The target is a putative DNA-binding ribbon-helix-helix protein from Sphingomonas.

Target sequence: MTLEPPPGGFRGPVKRSITIAGHQTSISLEPVFWQALEAQAAARALPLSALVAAIDHARITKDDSPNLASAIRTWLFVERP

Starting nanobody, numbered sequentially along the chain: QWQLVESGGGLVQAGGSLRLSCTASGFLVSNFHMGWYRQTAGNEREWVAFILIAGDTEYADSVKGRFTISRDNAKNTVYLQMNSLKPEDTAVYYCAAFDIRRGRLRTYWGQGTPVTVSS

The predicted pose of the binder on its target:
Amino acid sequence: MTLEPPPGGFRGPVKRSITIAGHQTSISLEPVFWQALEAQAAARALPLSALVAAIDHARITKDDSPNLASAIRTWLFVERP
Amino acid sequence: QWQLVESGGGLVQAGGSLRLSCTASGFLVSNFHMGWYRQTAGNEREWVAFILIAGDTEYADSVKGRFTISRDNAKNTVYLQMNSLKPEDTAVYYCAAFDIRRGRLRTYWGQGTPVTVSS
Repeated sequence: MTLEPPPGGFRGPVKRSITIAGHQTSISLEPVFWQALEAQAAARALPLSALVAAIDHARITKDDSPNLASAIRTWLFVERP
Repeated sequence: QWQLVESGGGLVQAGGSLRLSCTASGFLVSNFHMGWYRQTAGNEREWVAFILIAGDTEYADSVKGRFTISRDNAKNTVYLQMNSLKPEDTAVYYCAAFDIRRGRLRTYWGQGTPVTVSS
């Protein structure tokens, strides 16, 4: 039994700009998380920006919210099939 | 019981206008991200427009500049103003509400209102 790298290998975060709340927001996520986020948006027939906005809104309702990238990674892990 | 009810669909000539309404009962539209979708026979539903809780709007490229989504919180209603209608806008239009609760994205759907655009 050997440990295999994930599809696309172990890669650093990639920065993308997404419009949220009327302004552009830069988000840095590793490619496997971008792929998972896009898959979730597609499965739900949502634009990526609307899904990100929903995650952003859900995290902000706490007093000491994690940053958006952390919230996205956390949501993707919890929302696993 | 939570419900979304669409109205305002019908037959209209190309170049015309329609205003769709979506009234919620059992919850406040101000607490949800709201959207309009449309579906033609044999195809999946596609998103058309969204208005987020914060009020931001977003449109599919095919409808930008022609359609406007808006929200009237006092009437608990979301609207889709459709101008310069084209035959390819013919579809059943659905209202949707979504949010994330306990880490789960939940979507609530209306029953749909048909729109036919004739040439």

All structures and binding effects described here come from computation, not measurement.

His33→Leu and Leu105→Trp in the binder likely make a far poorer binder than the starting design. Originally, His33 in CDR1 rests against the target's helical Ala54 and His57. Leu105 in CDR3 lies against target Arg44 and Leu46, and its backbone hydrogen-bonds to Arg44. The candidate has no reliable modelled placement. Losing the imidazole ring or adding a bulky indole could each be responsible, and neither mutation is kept.

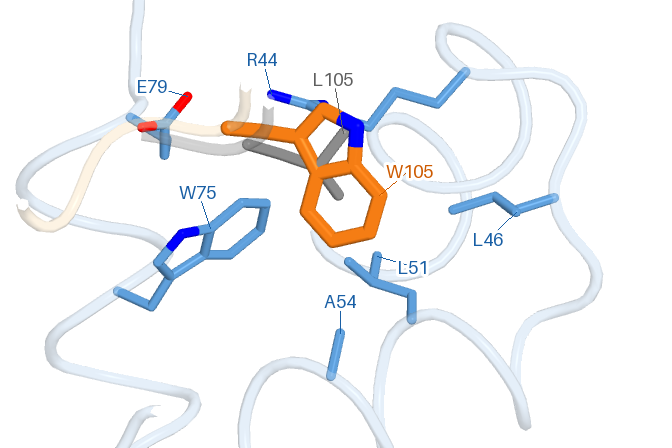
Leu105→Trp near target Arg44, Leu46 and Trp75, with the old side chain gray, the new one orange and target residues blue. The close-ups each come from a single predicted structure, whose polar contacts are dashed; some don't hold up in repeat predictions, and the text doesn't count them.

Predicted binding after Ile53→Thr deteriorates sharply relative to the starting design. Ile53, in the binder's CDR2, leans on target His57, while the threonine version cannot be placed with confidence. Threonine keeps the branched shape but is smaller and more polar, so it may cover too little of the histidine ring. Ile53 stays.

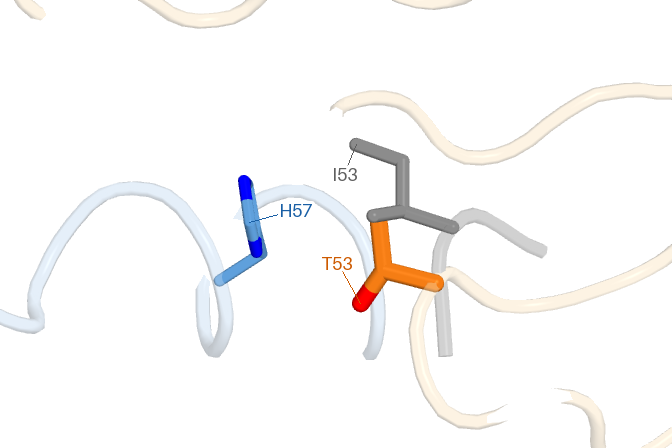
Ile53→Thr beside target His57.

Here Leu105→Ile lowers predicted binding compared with the starting design. The binder's leucine meets target Arg44 and Leu46, but with isoleucine the arrangement of the complex is uncertain. The two side chains are equal in size and similarly hydrophobic, which suggests that shape matters: isoleucine branches closer to the backbone and may fit less easily. Leu105 is retained.

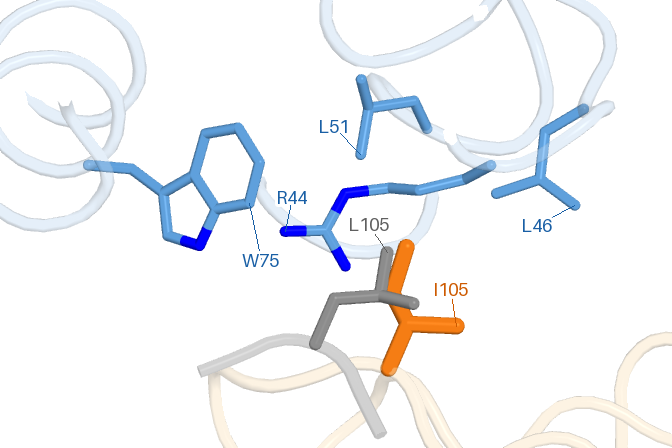
Leu105→Ile with target Arg44, Leu46, Leu51 and Trp75.

The binder bearing Phe50→Gly and Leu105→Asp is expected to stick to the target far worse than the starting design. Its Phe50 in CDR2 normally covers target Leu46 and Pro47, and its Leu105 also reaches Leu46. No dependable complex emerges for the candidate. Removing a ring and bringing a charge to this nonpolar patch could both hurt, and the pair is dropped.

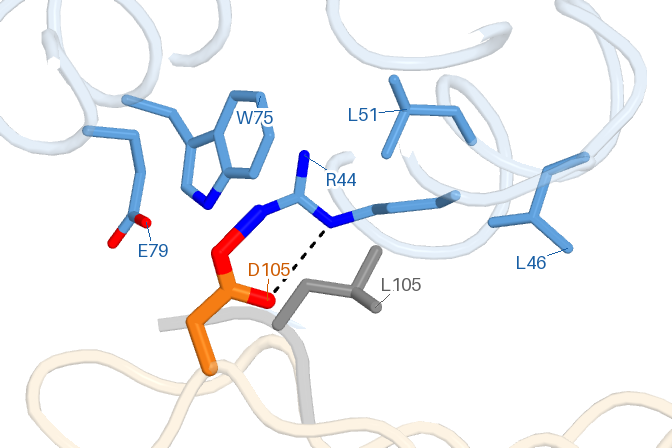
Leu105→Asp among target Arg44, Leu46, Leu51, Trp75 and Glu79.

Phe50→Met with Asp56→Ala likely gives a much poorer binder than the starting design. The binder's Asp56 touches target Ala21 and hydrogen-bonds to the loop backbone at Ala21 and Gly22. An alanine side chain cannot form such bonds, and methionine lacks the flat face that Phe50 offers target Leu46 and Pro47. With no trustworthy placement, the cause stays unresolved, and neither mutation is kept.

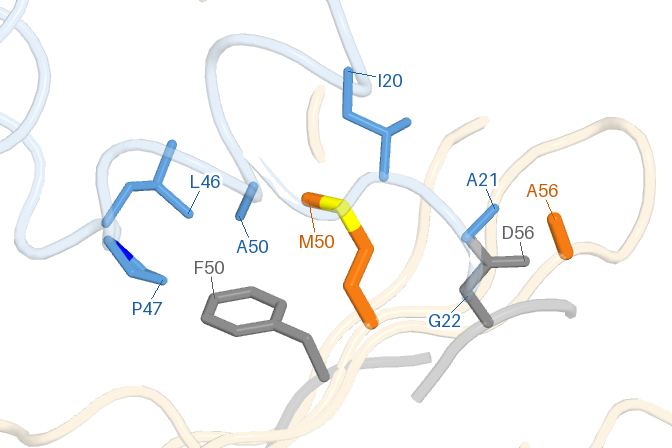
Phe50→Met and Asp56→Ala with target Ala21, Gly22, Leu46 and Pro47.

Modelled binding after Ile53→His and Thr107→Phe improves on the starting design. The binder's His53 still lies against target His57 and now hydrogen-bonds to it, as does the binder's His33. In CDR3, Thr107 has no lasting contact, whereas Phe107 reaches target Leu46. Both the polar pairing and the added hydrophobic cover could contribute. The two mutations are carried forward in what is now the best design so far.

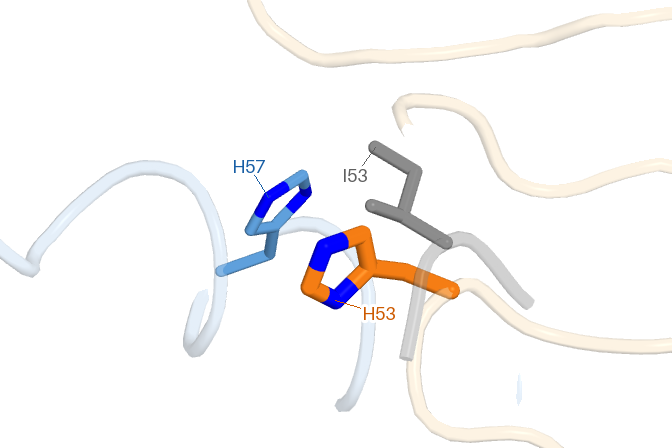
Ile53→His beside target His57.

Asp56→Thr keeps predicted binding about level with the best design so far. The binder's threonine still touches target Ala21 but gives up the hydrogen bonds to the backbone of Ala21 and Gly22. Those bonds seem to bring little net benefit, perhaps because aspartate must shed water to make them. Asp56 stays.

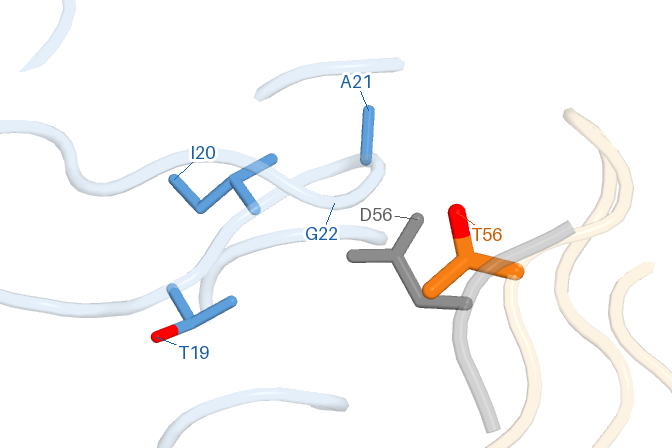
Asp56→Thr next to target Thr19, Ile20, Ala21 and Gly22.

The binder bearing Glu58→Leu is predicted to hold the target better than the best design so far. Glu58 in CDR2 contacts target Pro47 and hydrogen-bonds to Ser49, while leucine settles against target Ala50 instead. A nonpolar side chain probably suits this surface better than a partly buried charge, even at the price of a hydrogen bond. Leu58 is carried forward.

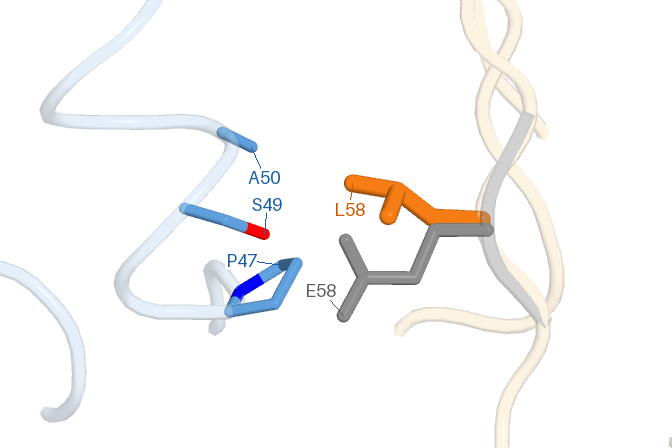
Glu58→Leu with target Pro47, Ser49 and Ala50.

Asp56→Val and Phe98→Trp together likely make a far poorer binder than the best design so far. Phe98 in the binder's CDR3 sits against target Leu46 and Ala54, and the candidate has no well-defined placement. Valine cannot reproduce the hydrogen bonds of Asp56, but the similarly shaped threonine is tolerated there. Suspicion therefore falls more on an oversized tryptophan, though it is not tested alone. Both are discarded.

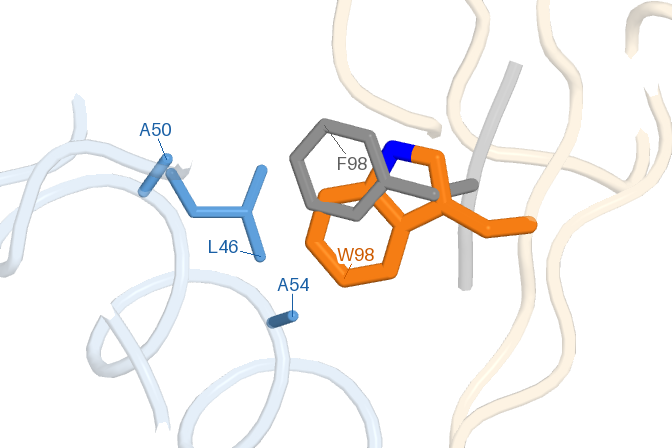
Phe98→Trp with target Leu46, Ala50 and Ala54.

Computed binding after Gly103→Glu and Phe107→Tyr falls far below that of the best design so far. The binder's Gly103 makes a backbone hydrogen bond to target Trp75, and its Phe107 contacts target Leu46. The new contacts cannot be assigned reliably. Glutamate may disturb a CDR3 conformation that glycine allows, or the tyrosine hydroxyl may sit poorly in nonpolar surroundings. Neither is adopted.

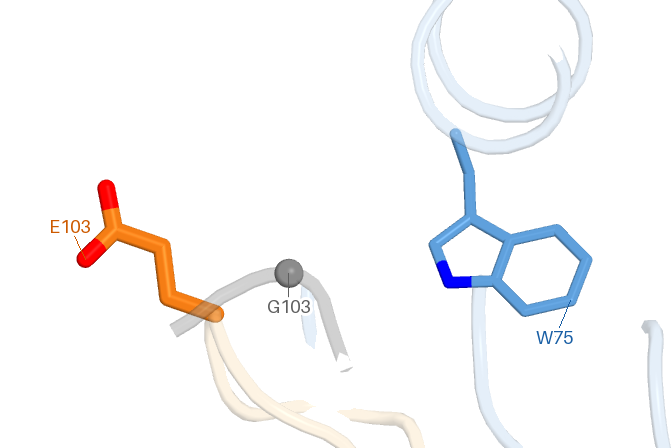
Gly103→Glu near target Trp75, with the variant laid onto the earlier design's pose.

Here Phe107→His greatly lowers predicted binding against the best design so far. Either ring on the binder touches target Leu46, so the contacts alone do not explain the drop. Histidine is smaller and more polar, and plausibly gains much less from lying against a leucine. Phe107 remains.

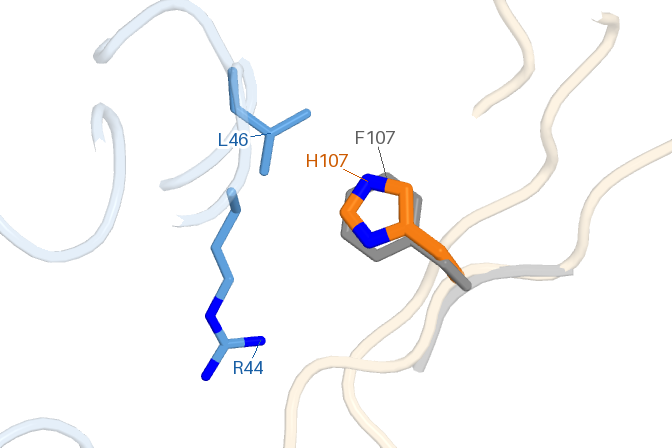
Phe107→His beside target Arg44 and Leu46.

With His53→Asp and Leu58→Ile, the binder is expected to stick less well than the best design so far. Its Asp53 keeps both the contact and the hydrogen bond with target His57, and its Ile58 spreads from target Ala50 onto Pro47 and Ser49. However, the binder's His33 loses its hold on His57 altogether. That indirect loss may outweigh the broader reach of isoleucine, and the pair is set aside.

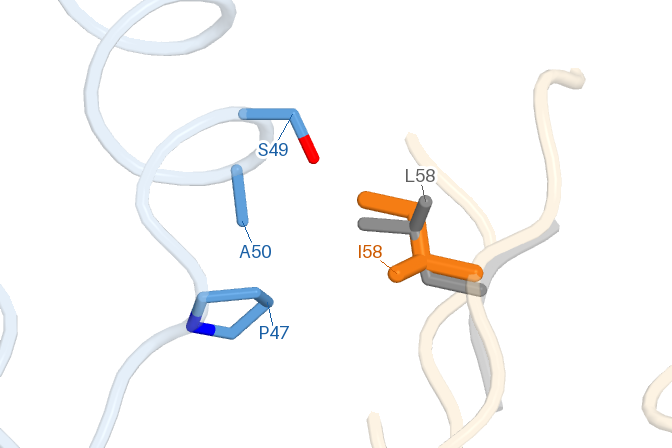
Leu58→Ile with target Pro47, Ser49 and Ala50.

Phe98→Leu likely yields a much poorer binder than the best design so far. Leucine keeps the contact with target Leu46 but no longer reaches Ala54. Elsewhere, the binder's His33 and Leu52 pick up target Ala53, while its His53 loses the hydrogen bond to target His57. The phenyl ring appears to fill a space that leucine cannot, leaving the interface to shift around it. Phe98 stays.

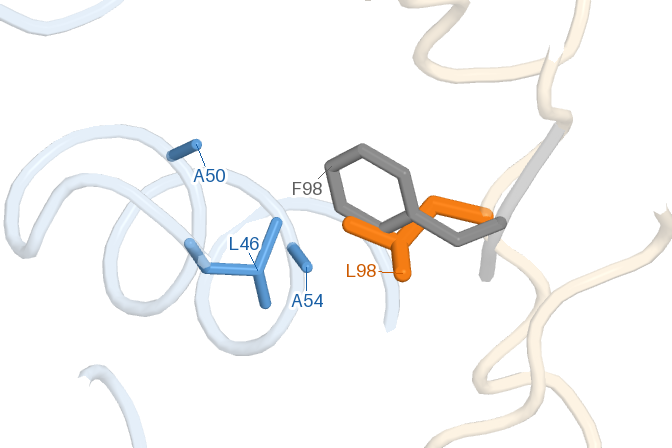
Phe98→Leu with target Leu46, Ala50 and Ala54.

Predicted binding after His53→Ser and Ile100→Asn deteriorates severely from the best design so far. Ile100 in the binder's CDR3 nestles among target Ala54, Ile55, Ala58 and Trp75, a hydrophobic pocket that would presumably disfavor an amide. Serine also takes away the binder ring that meets target His57. The candidate has no convincing placement and either mutation could be at fault, so neither is kept.

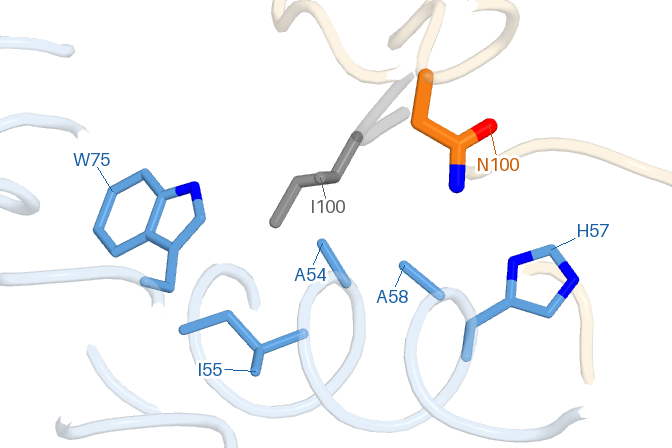
Ile100→Asn among target Ala54, Ile55, Ala58 and Trp75, with the variant laid onto the earlier design's pose.

Leu105→Glu lowers modelled binding far below the best design so far. The binder's leucine rests against target Arg44, but glutamate only grazes it and forms no salt bridge despite the opposite charge. The binder's His33 also moves from target Ala54 and His57 to Ala50, hydrogen-bonding to its backbone, and binder Leu58 gains target Pro47. Position 105 seems to need a well-fitting nonpolar side chain more than a complementary charge, and Leu105 remains.

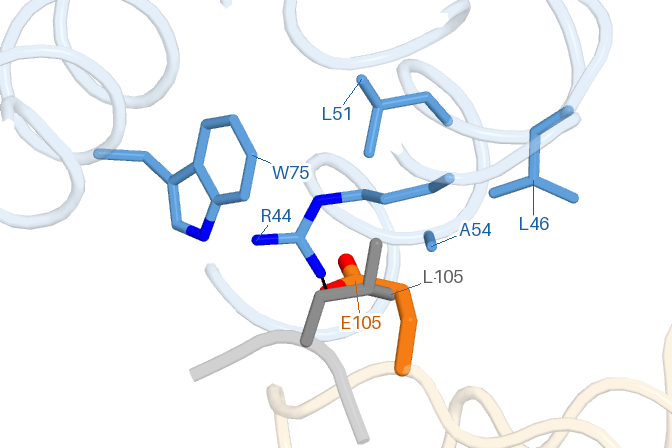
Leu105→Glu with target Arg44, Leu46, Leu51, Ala54 and Trp75.

The binder bearing His53→Tyr is predicted to stick about as well as the best design so far. Tyrosine lies against target His57 without the hydrogen bond that histidine makes. Taken with the poor result for threonine, this suggests that covering the target's ring matters more than bonding to it. His53 is retained.

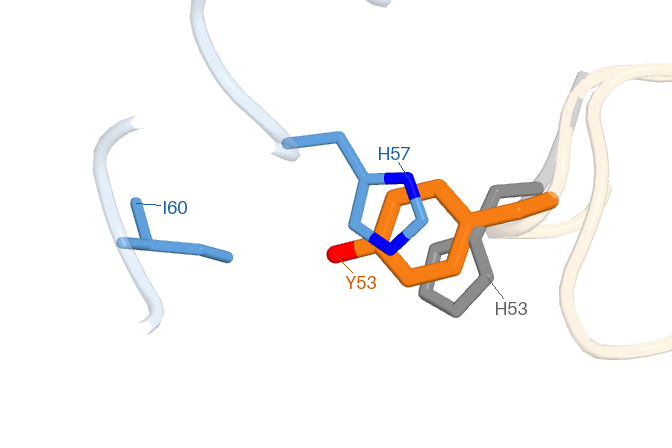
His53→Tyr near target His57 and Ile60.

Phe98→Tyr and Leu105→Asp likely produce a far poorer binder than the best design so far. The binder's Tyr98 keeps target Leu46 and Ala54 and adds Arg44, but its Asp105 has no stable contact. Binder His33 trades target His57 for Ala50, binder Ile100 loses target Ala58, and binder Leu58 gains target Pro47. The resemblance to Leu105→Glu points toward the acidic residue, without clearing the tyrosine. Both are dropped.

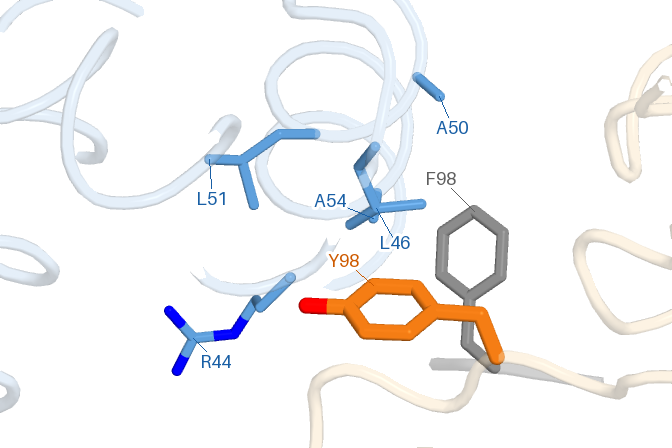
Phe98→Tyr with target Arg44, Leu46, Ala50, Leu51 and Ala54.

Computed binding after Leu52→Phe and Asp99→Leu improves over the best design so far. In the binder's CDR2, Leu52 touches only target Ala50, while phenylalanine extends along the helix to Ala53. Binder Leu58 shifts from target Ala50 to Pro47, and binder His53 loses its hydrogen bond to target His57. The larger ring may suit the shallow alanine surface. Position 99 in CDR3 has no persistent contact before or after, but could influence the loop's shape, so the credit cannot be divided. Both mutations are kept.

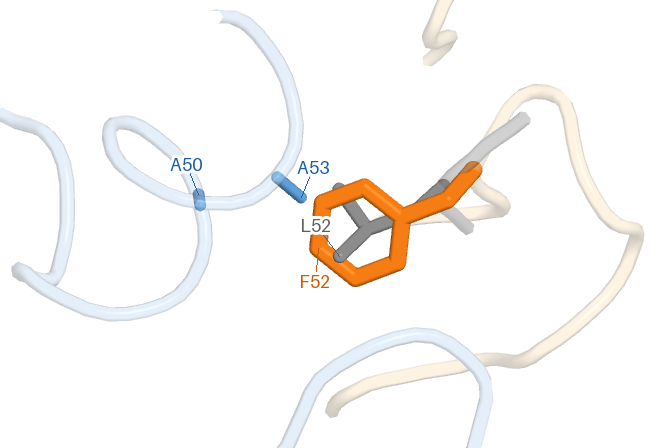
Leu52→Phe beside target Ala50 and Ala53.

The best design overall carries Leu52→Phe, Ile53→His, Glu58→Leu, Asp99→Leu and Thr107→Phe. It is predicted to bind far better than the starting design, and its interface is modelled with confidence.

Its sequence is: QWQLVESGGGLVQAGGSLRLSCTASGFLVSNFHMGWYRQTAGNEREWVAFIFHAGDTLYADSVKGRFTISRDNAKNTVYLQMNSLKPEDTAVYYCAAFLIRRGRLRFYWGQGTPVTVSS

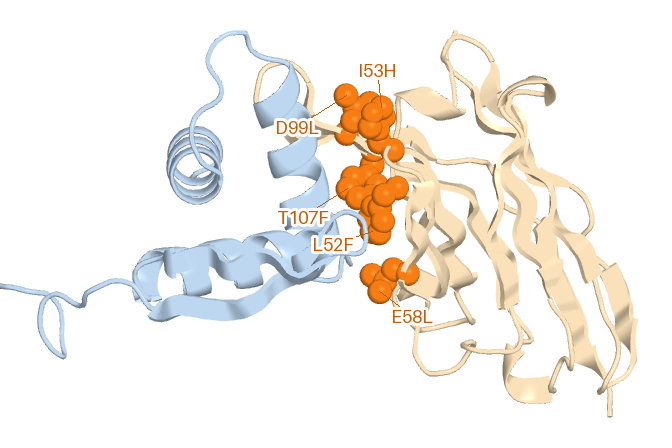
The whole final complex, with the target pale blue, the binder pale orange and the side chains that differ from the start as orange spheres.

For this target, the predictions favor closely fitted hydrophobic cover over its Arg44, Leu46 and Pro47 and the adjoining alanine-rich helix. On the binder, that means phenylalanine at 98 and 107 and leucine at 105, each of which is predicted to lose binding when replaced alone, and leucine in preference to glutamate at 58. Binder Phe50 over target Leu46 and Pro47, Phe52 along the helix, Leu99 within CDR3, Ile100 in the pocket beside target Trp75, and Gly103 bonding to that tryptophan are also favored, though only on the evidence of paired mutations.

Around target His57, the models favor a histidine or tyrosine ring at binder position 53, with binder His33 staying in contact. The hydrogen bonds from binder positions 53 and 56 appear dispensable. The framework's Tyr37 and Trp47 meet target Ala45 and Pro47 respectively, but no alternatives are tested. The predictions argue against acidic residues or isoleucine at binder position 105, a small polar side chain at 53, histidine at 107 and a smaller aliphatic residue at 98.